# Interface edits in a minibinder against the copper chaperone PCu(A)C

The target is the copper chaperone PCu(A)C from Croceicoccus.

Target sequence: MLLKTKTATLLLTLCAPLALGACGSDAPEPVETEAVDVPVAADAPEGVSLTGAEVRMPAVSGRPGVAYFTIASETPRTIASVSVLGAERSEIHETNMVDGKMTMAVVDTIDLQPGEPLNFQPGGYHVMLFDMDATIAPGSTADVTISFADGDKASIQAPVTGAGGMDHSAMEGMD

Starting binder sequence: QSEEEEEEERIRRLERLLRQIIKENKGLSEKTLFKIFFEIYQRSGSGAFPELLYMFLEILEEQ

Predicted complex (target, then binder):
């Protein structure tokens, strides 16, 4: 009677060792989770640094989004345009305050001086993004490409954020 | 409501307010209107400054 319970010995032999072999796949998971977990470093010409890129969705659907980044070059370079994959049009804008009035003007080009990083920010240079594709959404990434007048390009995958995530430090300079 | 929905409502409310102020106060200088814009923006808690400034400048151009 109680001896029959010990016939459970039979079960152990078959299952564990062979299932182990099938589960012993020690390859699949590590690759897919580690390779692209972090923001991808920029793809940029030698001596060009492109960092801190961000795409912000407009608060009101159909209005412009914004892109920010920091760019530096060890040699003189001229930024000719900025594009974001999924935005039909982009414009570089410069916000200035003169005599208590603000302007937001389209900028055709920006000259980078050696050793002087240019920080795109709400109260300075920023990229207005028009007619953004529905595939650009908070939590995704967007390809930001800076084109130089000499034909070189720098690009980076930028995180896309929703309108509700304000960086208060970006506004301190506007007082 | 989500943070995005709250921000959208905030921006739409700010737009209506600014349009009303500009419509009712056509004699004010642009410098004074910018001071009003800044005050409203700073009190709003909005993170959409380039969007708001772009909108405000468009409203001024419509005058």
């Amino acid at each position: 009677m109680l001896l029959k319970t010990k016939t459970a010995t039979l079960l152990l032999t078959l299952c564990a060792p062979l299932a182990l072999g099938a589960c012993g796949s020690d390859a699949p998971e590590p690759v897919e989770t580690e390779a692209v977990d972090v923001p991808v470093a920029a793809d940029a010409p030698e001596g060009v640094s492109l960092t801190g890129a961000e795409v912000r969705m407009p608060a009101v659907s159909g209005r412009p989004g914004v892109a920010y980044f920091t760019i530096a070059s060890e040699t003189p370079r001229t930024i000719a345009s900025v594009s974001v994959l999924g935005a039909e049009r982009s414009e570089i804008h410069e916000t200035n305050m003169v005599d208590g009035k603000m302007t937001m003007a389209v900028v055709d080009t920006i000259d980078l001086q050696p050793g002087e990083p240019l920080n795109f920010q709400p109260g300075g240079y920023h990229v207005m993004l028009f007619d953004m594709d529905a595939t650009i959404a908070p939590g995704s990434t967007a390809d930001v490409t800076i084109s130089f007048a000499d034909g070189d390009k720098a690009s980076i995958q930028a995180p896309v954020t929703g309108a509700g995530g304000m960086d208060h430090s970006a506004m301190e300079g506007m007082d | 409501q989500s943070e995005e929905e709250e921000e959208e409502e905030r921006i739409r409310r700010l737009e209506r307010l600014l349009r009303q102020i500009i419509k009712e106060n056509k004699g004010l200088s642009e410098k004074t209107l910018f001071k009003i814009f800044f005050e409203i923006y700073q009190r709003s808690g909005s993170g959409a400054f380039p969007e708001l400034l772009y909108m405000f400048l468009e409203i001024l151009e419509e005058q």

All structures here are computed rather than measured, so every effect on binding is a prediction.

## Tyr54→Met

In the Tyr54→Met mutant, the binder's predicted hold on the target is weaker. Tyr54, on binder helix 3, nestles among target Pro64, His93, Met104, Met128 and Phe130. With methionine, the binder cannot be placed reliably, which suggests that a flexible chain substitutes poorly for the broad ring. The starting design is kept.

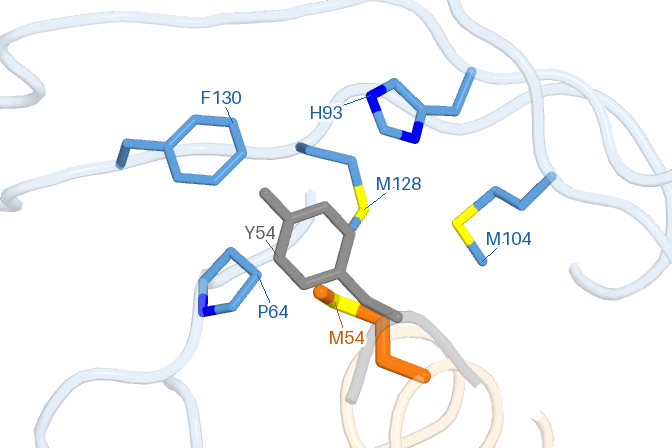
Tyr54→Met, with the old side chain gray, the new one orange, and target Pro64, His93, Met104, Met128 and Phe130 blue. Here and below, any dashes link polar atoms that lie close in one sampled model; the text counts only contacts that most of the models share.

## Pro50→Asp

When Pro50→Asp is modeled, the complex is greatly stabilized. Like proline, this helix 3 aspartate rests against target Pro122 and His126, but it adds hydrogen bonds to target Tyr68, Thr95 and the Gly123 backbone. Satisfying these polar groups probably outweighs what is lost as the binder shifts, including its Lys31 salt bridge to target Asp99. This mutant becomes the best design so far.

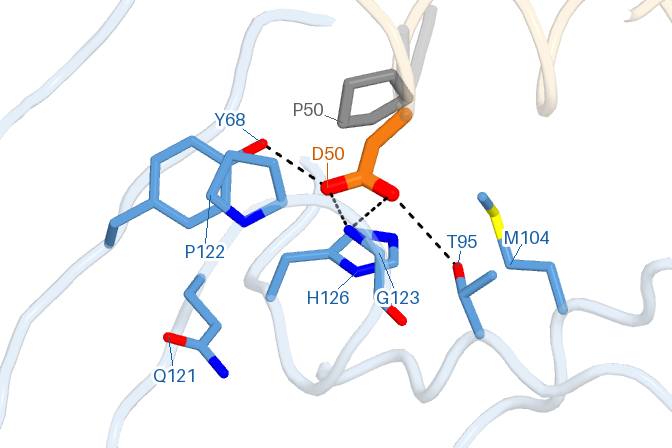
Pro50→Asp among target Tyr68, Thr95, Pro122, Gly123 and His126.

## Glu30→Leu + Leu57→Met

With Glu30→Leu + Leu57→Met, the binder's computed hold is essentially unchanged. Position 30, on helix 2, gives up its salt bridge to target Lys101, while Met57, on helix 3, meets target Met104 as leucine does. The salt bridge appears dispensable, but neither edit is retained.

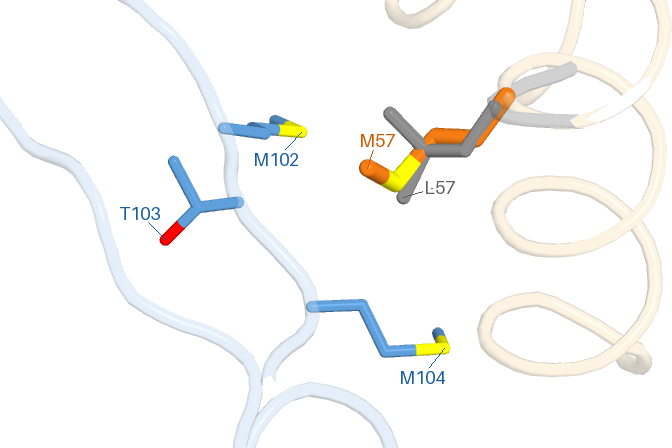
Leu57→Met beside target Met102, Thr103 and Met104.

## Glu4→Met + Ala48→Glu + Glu51→Lys

Predicted binding with Glu4→Met + Ala48→Glu + Glu51→Lys worsens sharply. Beforehand, Glu4 on helix 1 grazes target Pro138, Ala48 in a loop grazes target Gly164, and Glu51 on helix 3 lies against target Val66. The mutant has no dependable bound arrangement. Rearranging charges near binder Asp50 may be responsible, although no edit is isolated.

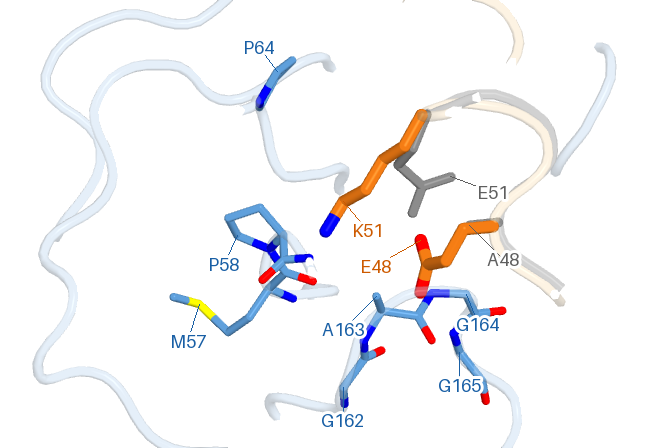
Glu51→Lys + Ala48→Glu, overlaid on the earlier pose, near target Ala59, Pro64 and Gly164.

## Arg12→Ile + Lys31→Val + Leu57→Val

Judged against the best design so far, Arg12→Ile + Lys31→Val + Leu57→Val reduces predicted binding. On helix 1, Ile12 retains little of arginine's contact with target Val60. On helix 2, Val31 still meets target Gly100 but cannot hydrogen-bond to the Asp99 backbone. Binder Val57 loses target Met104, and binder Asp50 loses its bond to target Thr95. Shorter reach may explain the decline.

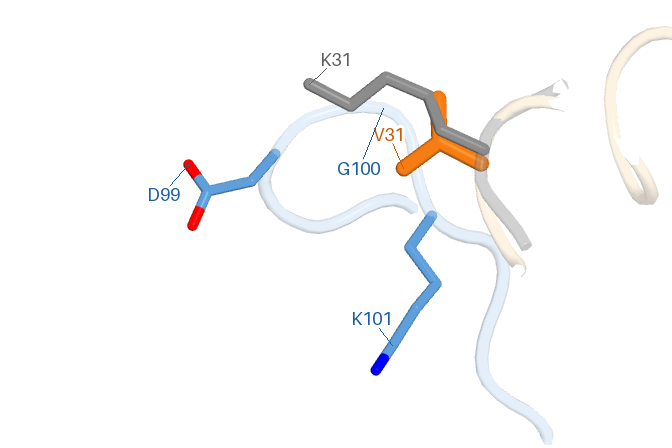
Lys31→Val beside target Asp99, Gly100 and Lys101.

## Phe34→Thr + Phe38→Leu

For the modeled complex, Phe34→Thr + Phe38→Leu is an affinity-enhancing change. On helix 2, Thr34 preserves contact with target Lys101 and Met102, and Leu38 brushes target Met97, whereas Phe38 has no consistent partner. Binder Glu7 and Leu57 also gain contact with target Gly164 and Thr103, respectively. Smaller side chains may let the binder settle more closely, and both edits are carried forward.

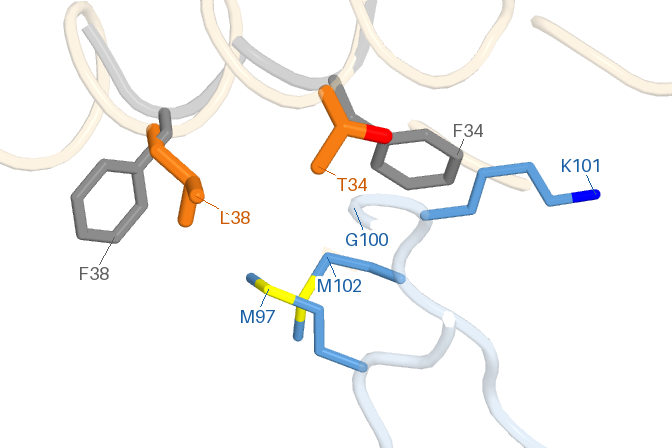
Phe34→Thr + Phe38→Leu facing target Met97, Lys101 and Met102.

## Glu30→Asp

In the Glu30→Asp mutant, the expected hold on the target is about the same. Aspartate adds a salt bridge to the existing contact with target Lys101, and binder Thr34 gains hydrogen bonds to the target backbone, while binder Glu7 loses target Gly164. The new polar contacts bring no clear net benefit, so Glu30 stays.

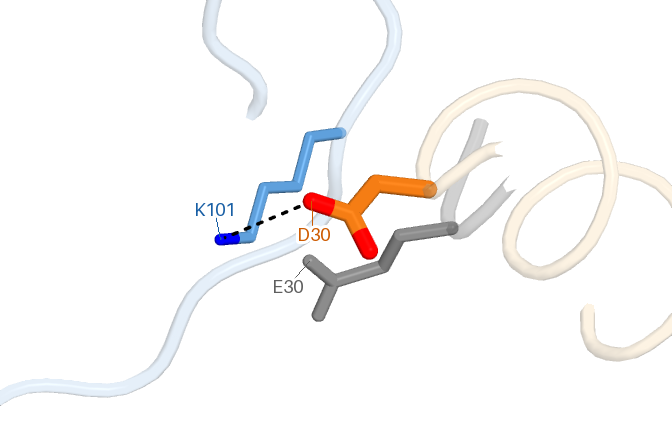
Glu30→Asp next to target Lys101.

## Glu4→Asp + Ile11→Met + Arg43→Lys

When Glu4→Asp + Ile11→Met + Arg43→Lys is modeled, the stability of the complex is little affected. Binder position 4 trades target Gly164 for a hydrogen bond to target His168. On helix 1, Met11 keeps target Ala59 but loses Val60, while position 43, on helix 2, remains without a steady partner. Gains and losses may cancel, and the edits are set aside.

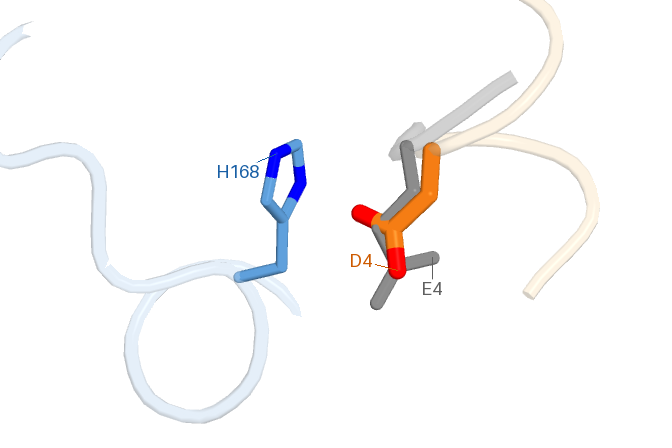
Glu4→Asp near target His168, with the old binder overlaid on the new pose.

## Glu3→Val + Phe49→Glu + Leu53→Phe

With Glu3→Val + Phe49→Glu + Leu53→Phe, the binder's predicted hold loosens. Position 3, on helix 1, stays peripheral. On helix 3, Glu49 keeps target Met102 but loses Gly123, and Phe53 exchanges target Thr95 for Thr103. Placing a charge and a bulkier ring against this methionine-rich surface plausibly costs binding, though their shares cannot be separated.

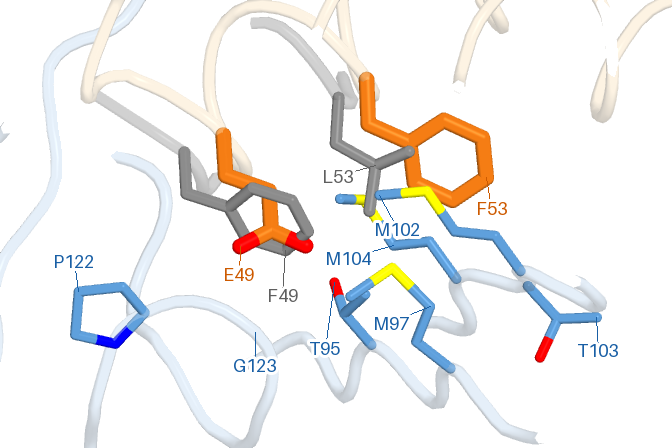
Leu53→Phe + Phe49→Glu near target Thr95, Met102, Met104 and Gly123.

## Glu4→Met

Computed binding with Glu4→Met holds steady. Glutamate lies against target Gly164, sharing a backbone-to-backbone hydrogen bond, whereas methionine leans on target Pro138. The edit is not kept, but its neutrality suggests that the earlier loss in combination came from Ala48→Glu, Glu51→Lys or both.

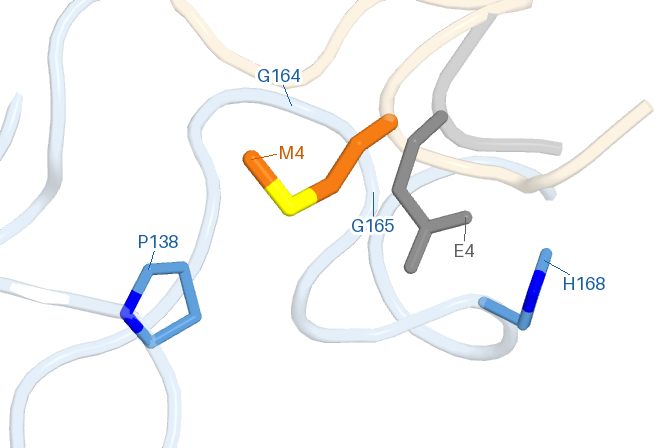
Glu4→Met near target Pro138, Gly164 and His168.

## Glu3→Gln

The predicted effect of Glu3→Gln, relative to the best design so far, is neutral. Glutamate only skims target Gly164 and Met166, and glutamine makes no lasting contact, so this charge seems to contribute little. Glu3 stays.

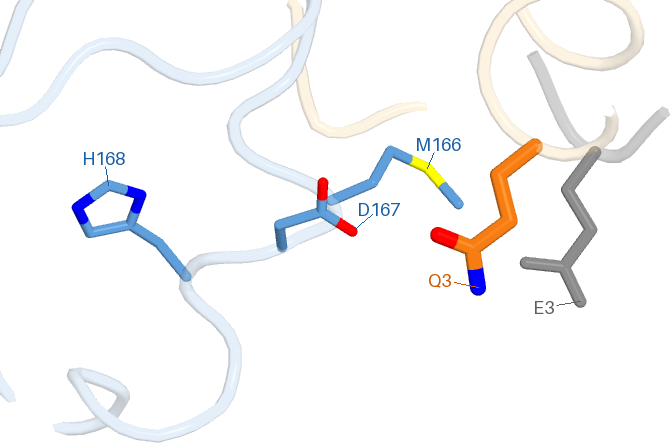
Glu3→Gln near target Met166, Asp167 and His168.

## Ile21→Thr

Ile21→Thr is expected to be an affinity-neutral change. Neither residue at this helix 1 position steadily engages the target, which probably explains the tolerance for a smaller, more polar side chain. The edit is not adopted.

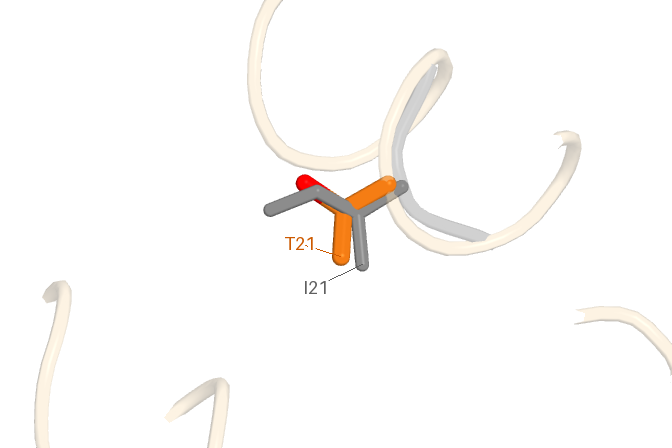
Ile21→Thr, with the old binder overlaid on the new pose and no target residue close enough to draw.

## Glu4→Gln + Asp50→Leu

In the Glu4→Gln + Asp50→Leu mutant, the predicted hold is far weaker, and no trustworthy placement emerges. Binder Glu4 contacts target Gly164 beforehand, but has tolerated other replacements. Leucine at position 50 is the likelier cause, since it cannot reproduce aspartate's hydrogen bonds to target Tyr68, Thr95 and Gly123.

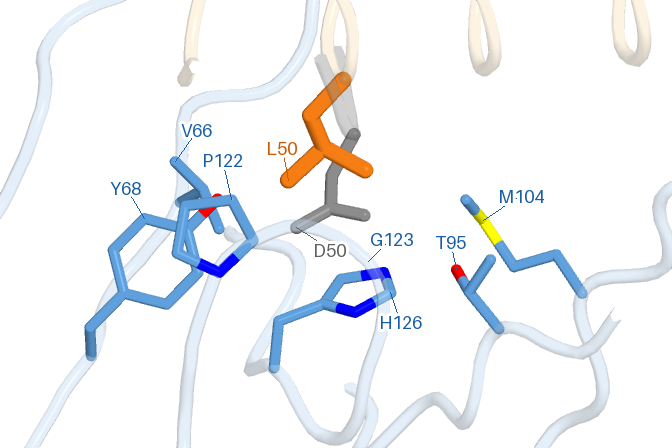
Asp50→Leu, overlaid on the earlier pose, among target Tyr68, Thr95, Gly123 and His126.

## Met55→Leu

When Met55→Leu is modeled, the complex is about as stable as before. Methionine, on helix 3, lies along target Arg63, which leucine scarcely reaches. Close packing here appears to matter little, and Met55 remains.

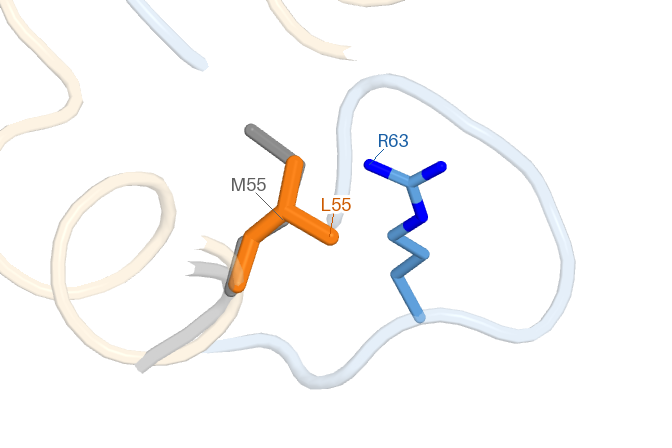
Met55→Leu beside target Arg63.

## Glu8→Met + Glu51→Asn

With Glu8→Met + Glu51→Asn, the computed hold loosens greatly. Position 8, on helix 1, touches target Ala59 only lightly either way. Binder Asn51 leaves target Val66 for Ala59 and a hydrogen bond to the Pro64 backbone, while binder Ile11 and Arg12 both lose target Val60. Position 51 again features in a large loss, which implicates it without isolating it.

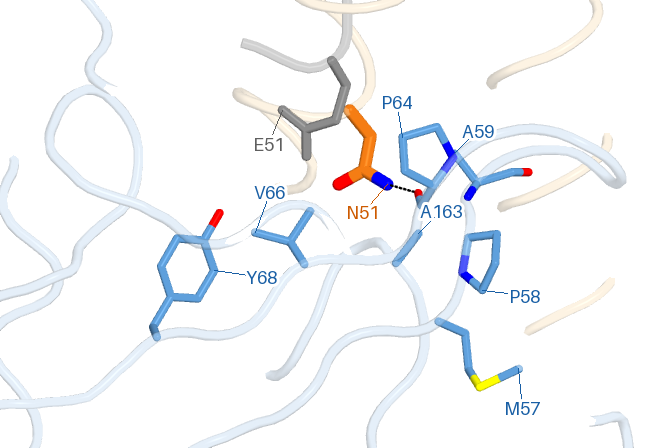
Glu51→Asn among target Ala59, Pro64 and Val66.

## Glu3→Tyr + Lys31→Tyr + Tyr54→Gly

Modeled binding with Glu3→Tyr + Lys31→Tyr + Tyr54→Gly worsens severely. Binder Tyr3 remains marginal, and Tyr31 keeps target Gly100. Glycine, however, vacates the target pocket that Tyr54 fills. The salt bridge from binder Glu15 to target Arg63 also disappears, as does the bond from binder Asp50 to target Thr95. Given the Tyr54→Met result, the missing ring is the probable cause.

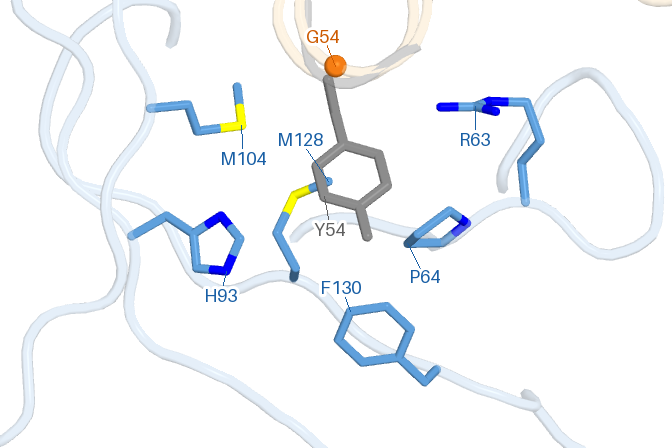
Tyr54→Gly facing target Pro64, His93, Met104, Met128 and Phe130.

## Glu7→Val + Met55→Leu

Against the best design so far, the effect of Glu7→Val + Met55→Leu is a reduction in predicted binding. Glu7, on helix 1, covers target Ala163 and Gly164, whereas valine only grazes Gly164. Leu55 again withdraws from target Arg63. Because Met55→Leu alone is neutral, the shorter side chain at position 7 is probably responsible.

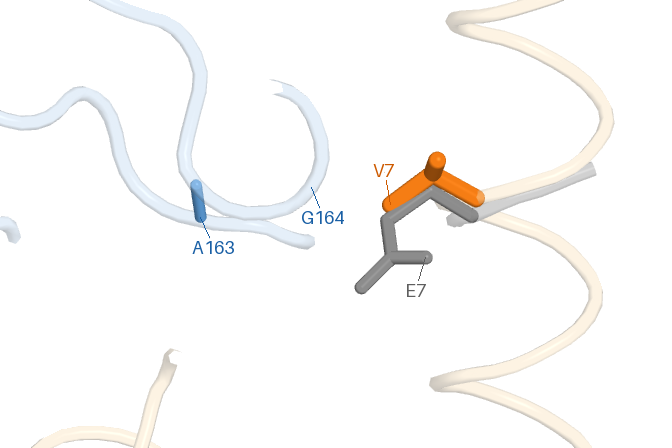
Glu7→Val beside target Ala163 and Gly164.

## Glu3→Pro + Glu4→Asp + Glu30→Leu

Glu3→Pro + Glu4→Asp + Glu30→Leu is predicted to enhance affinity. Binder Pro3 sits against target Gly164, which Glu3 only skims. Binder Asp4 also hydrogen-bonds to the Gly164 backbone, as Glu4 does, but rests on target Gly162. Leu30 preserves contact with target Lys101, and binder Thr34 gains target Met97 and a hydrogen bond to the Met102 backbone. A closer fit at both sites may explain the gain, and the edits are kept together without separate credit.

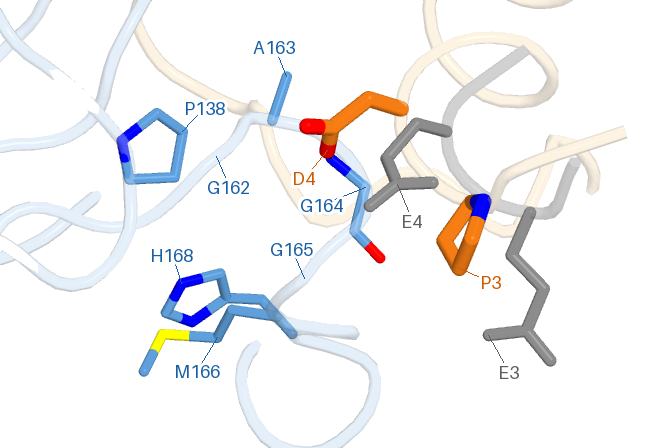
Glu4→Asp + Glu3→Pro along target Gly162, Ala163 and Gly164.

## Glu3→Pro + Glu4→Asp + Glu30→Leu + Phe34→Thr + Phe38→Leu + Pro50→Asp

The best design overall combines these edits and is predicted to bind far better than the starting design, through a confidently modeled interface.

Final binder sequence: QSPDEEEEERIRRLERLLRQIIKENKGLSLKTLTKIFLEIYQRSGSGAFDELLYMFLEILEEQ

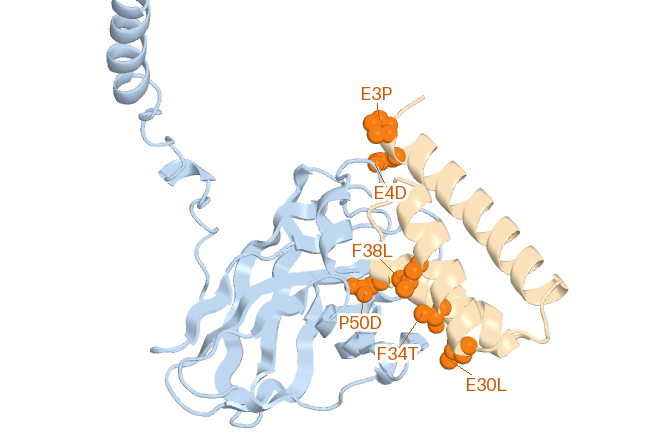
The final complex, with the target pale blue, the binder pale orange and the side chains that differ from the start as orange spheres.

The predictions favor an interface centered on binder helix 3. The clearest preferences are aspartate at position 50, hydrogen-bonding to target Tyr68, Thr95 and Gly123, and tyrosine at 54, filling the largely hydrophobic pocket around target Met104 and Phe130. Combined edits also suggest keeping Glu51 against target Val66, and hydrophobic Phe49, Leu53 and Leu57 over target Met102 and Met104.

On helix 2, the predictions favor the smaller pair Thr34 and Leu38 over phenylalanines. On helix 1, they favor the reach of Glu7, along with compact Pro3 and Asp4 beside the target's glycine-rich loop, when accompanied by Leu30. Binder positions 4, 21, 30 and 55 tolerate the substitutions tried on them singly, and a salt bridge to target Lys101 offers no clear advantage. The models argue against removing the ring at 54 or leaving 50 nonpolar and, less directly, against replacing Glu51, pairing a charge at 49 with added bulk at 53, or shortening the side chains at 7 and 57.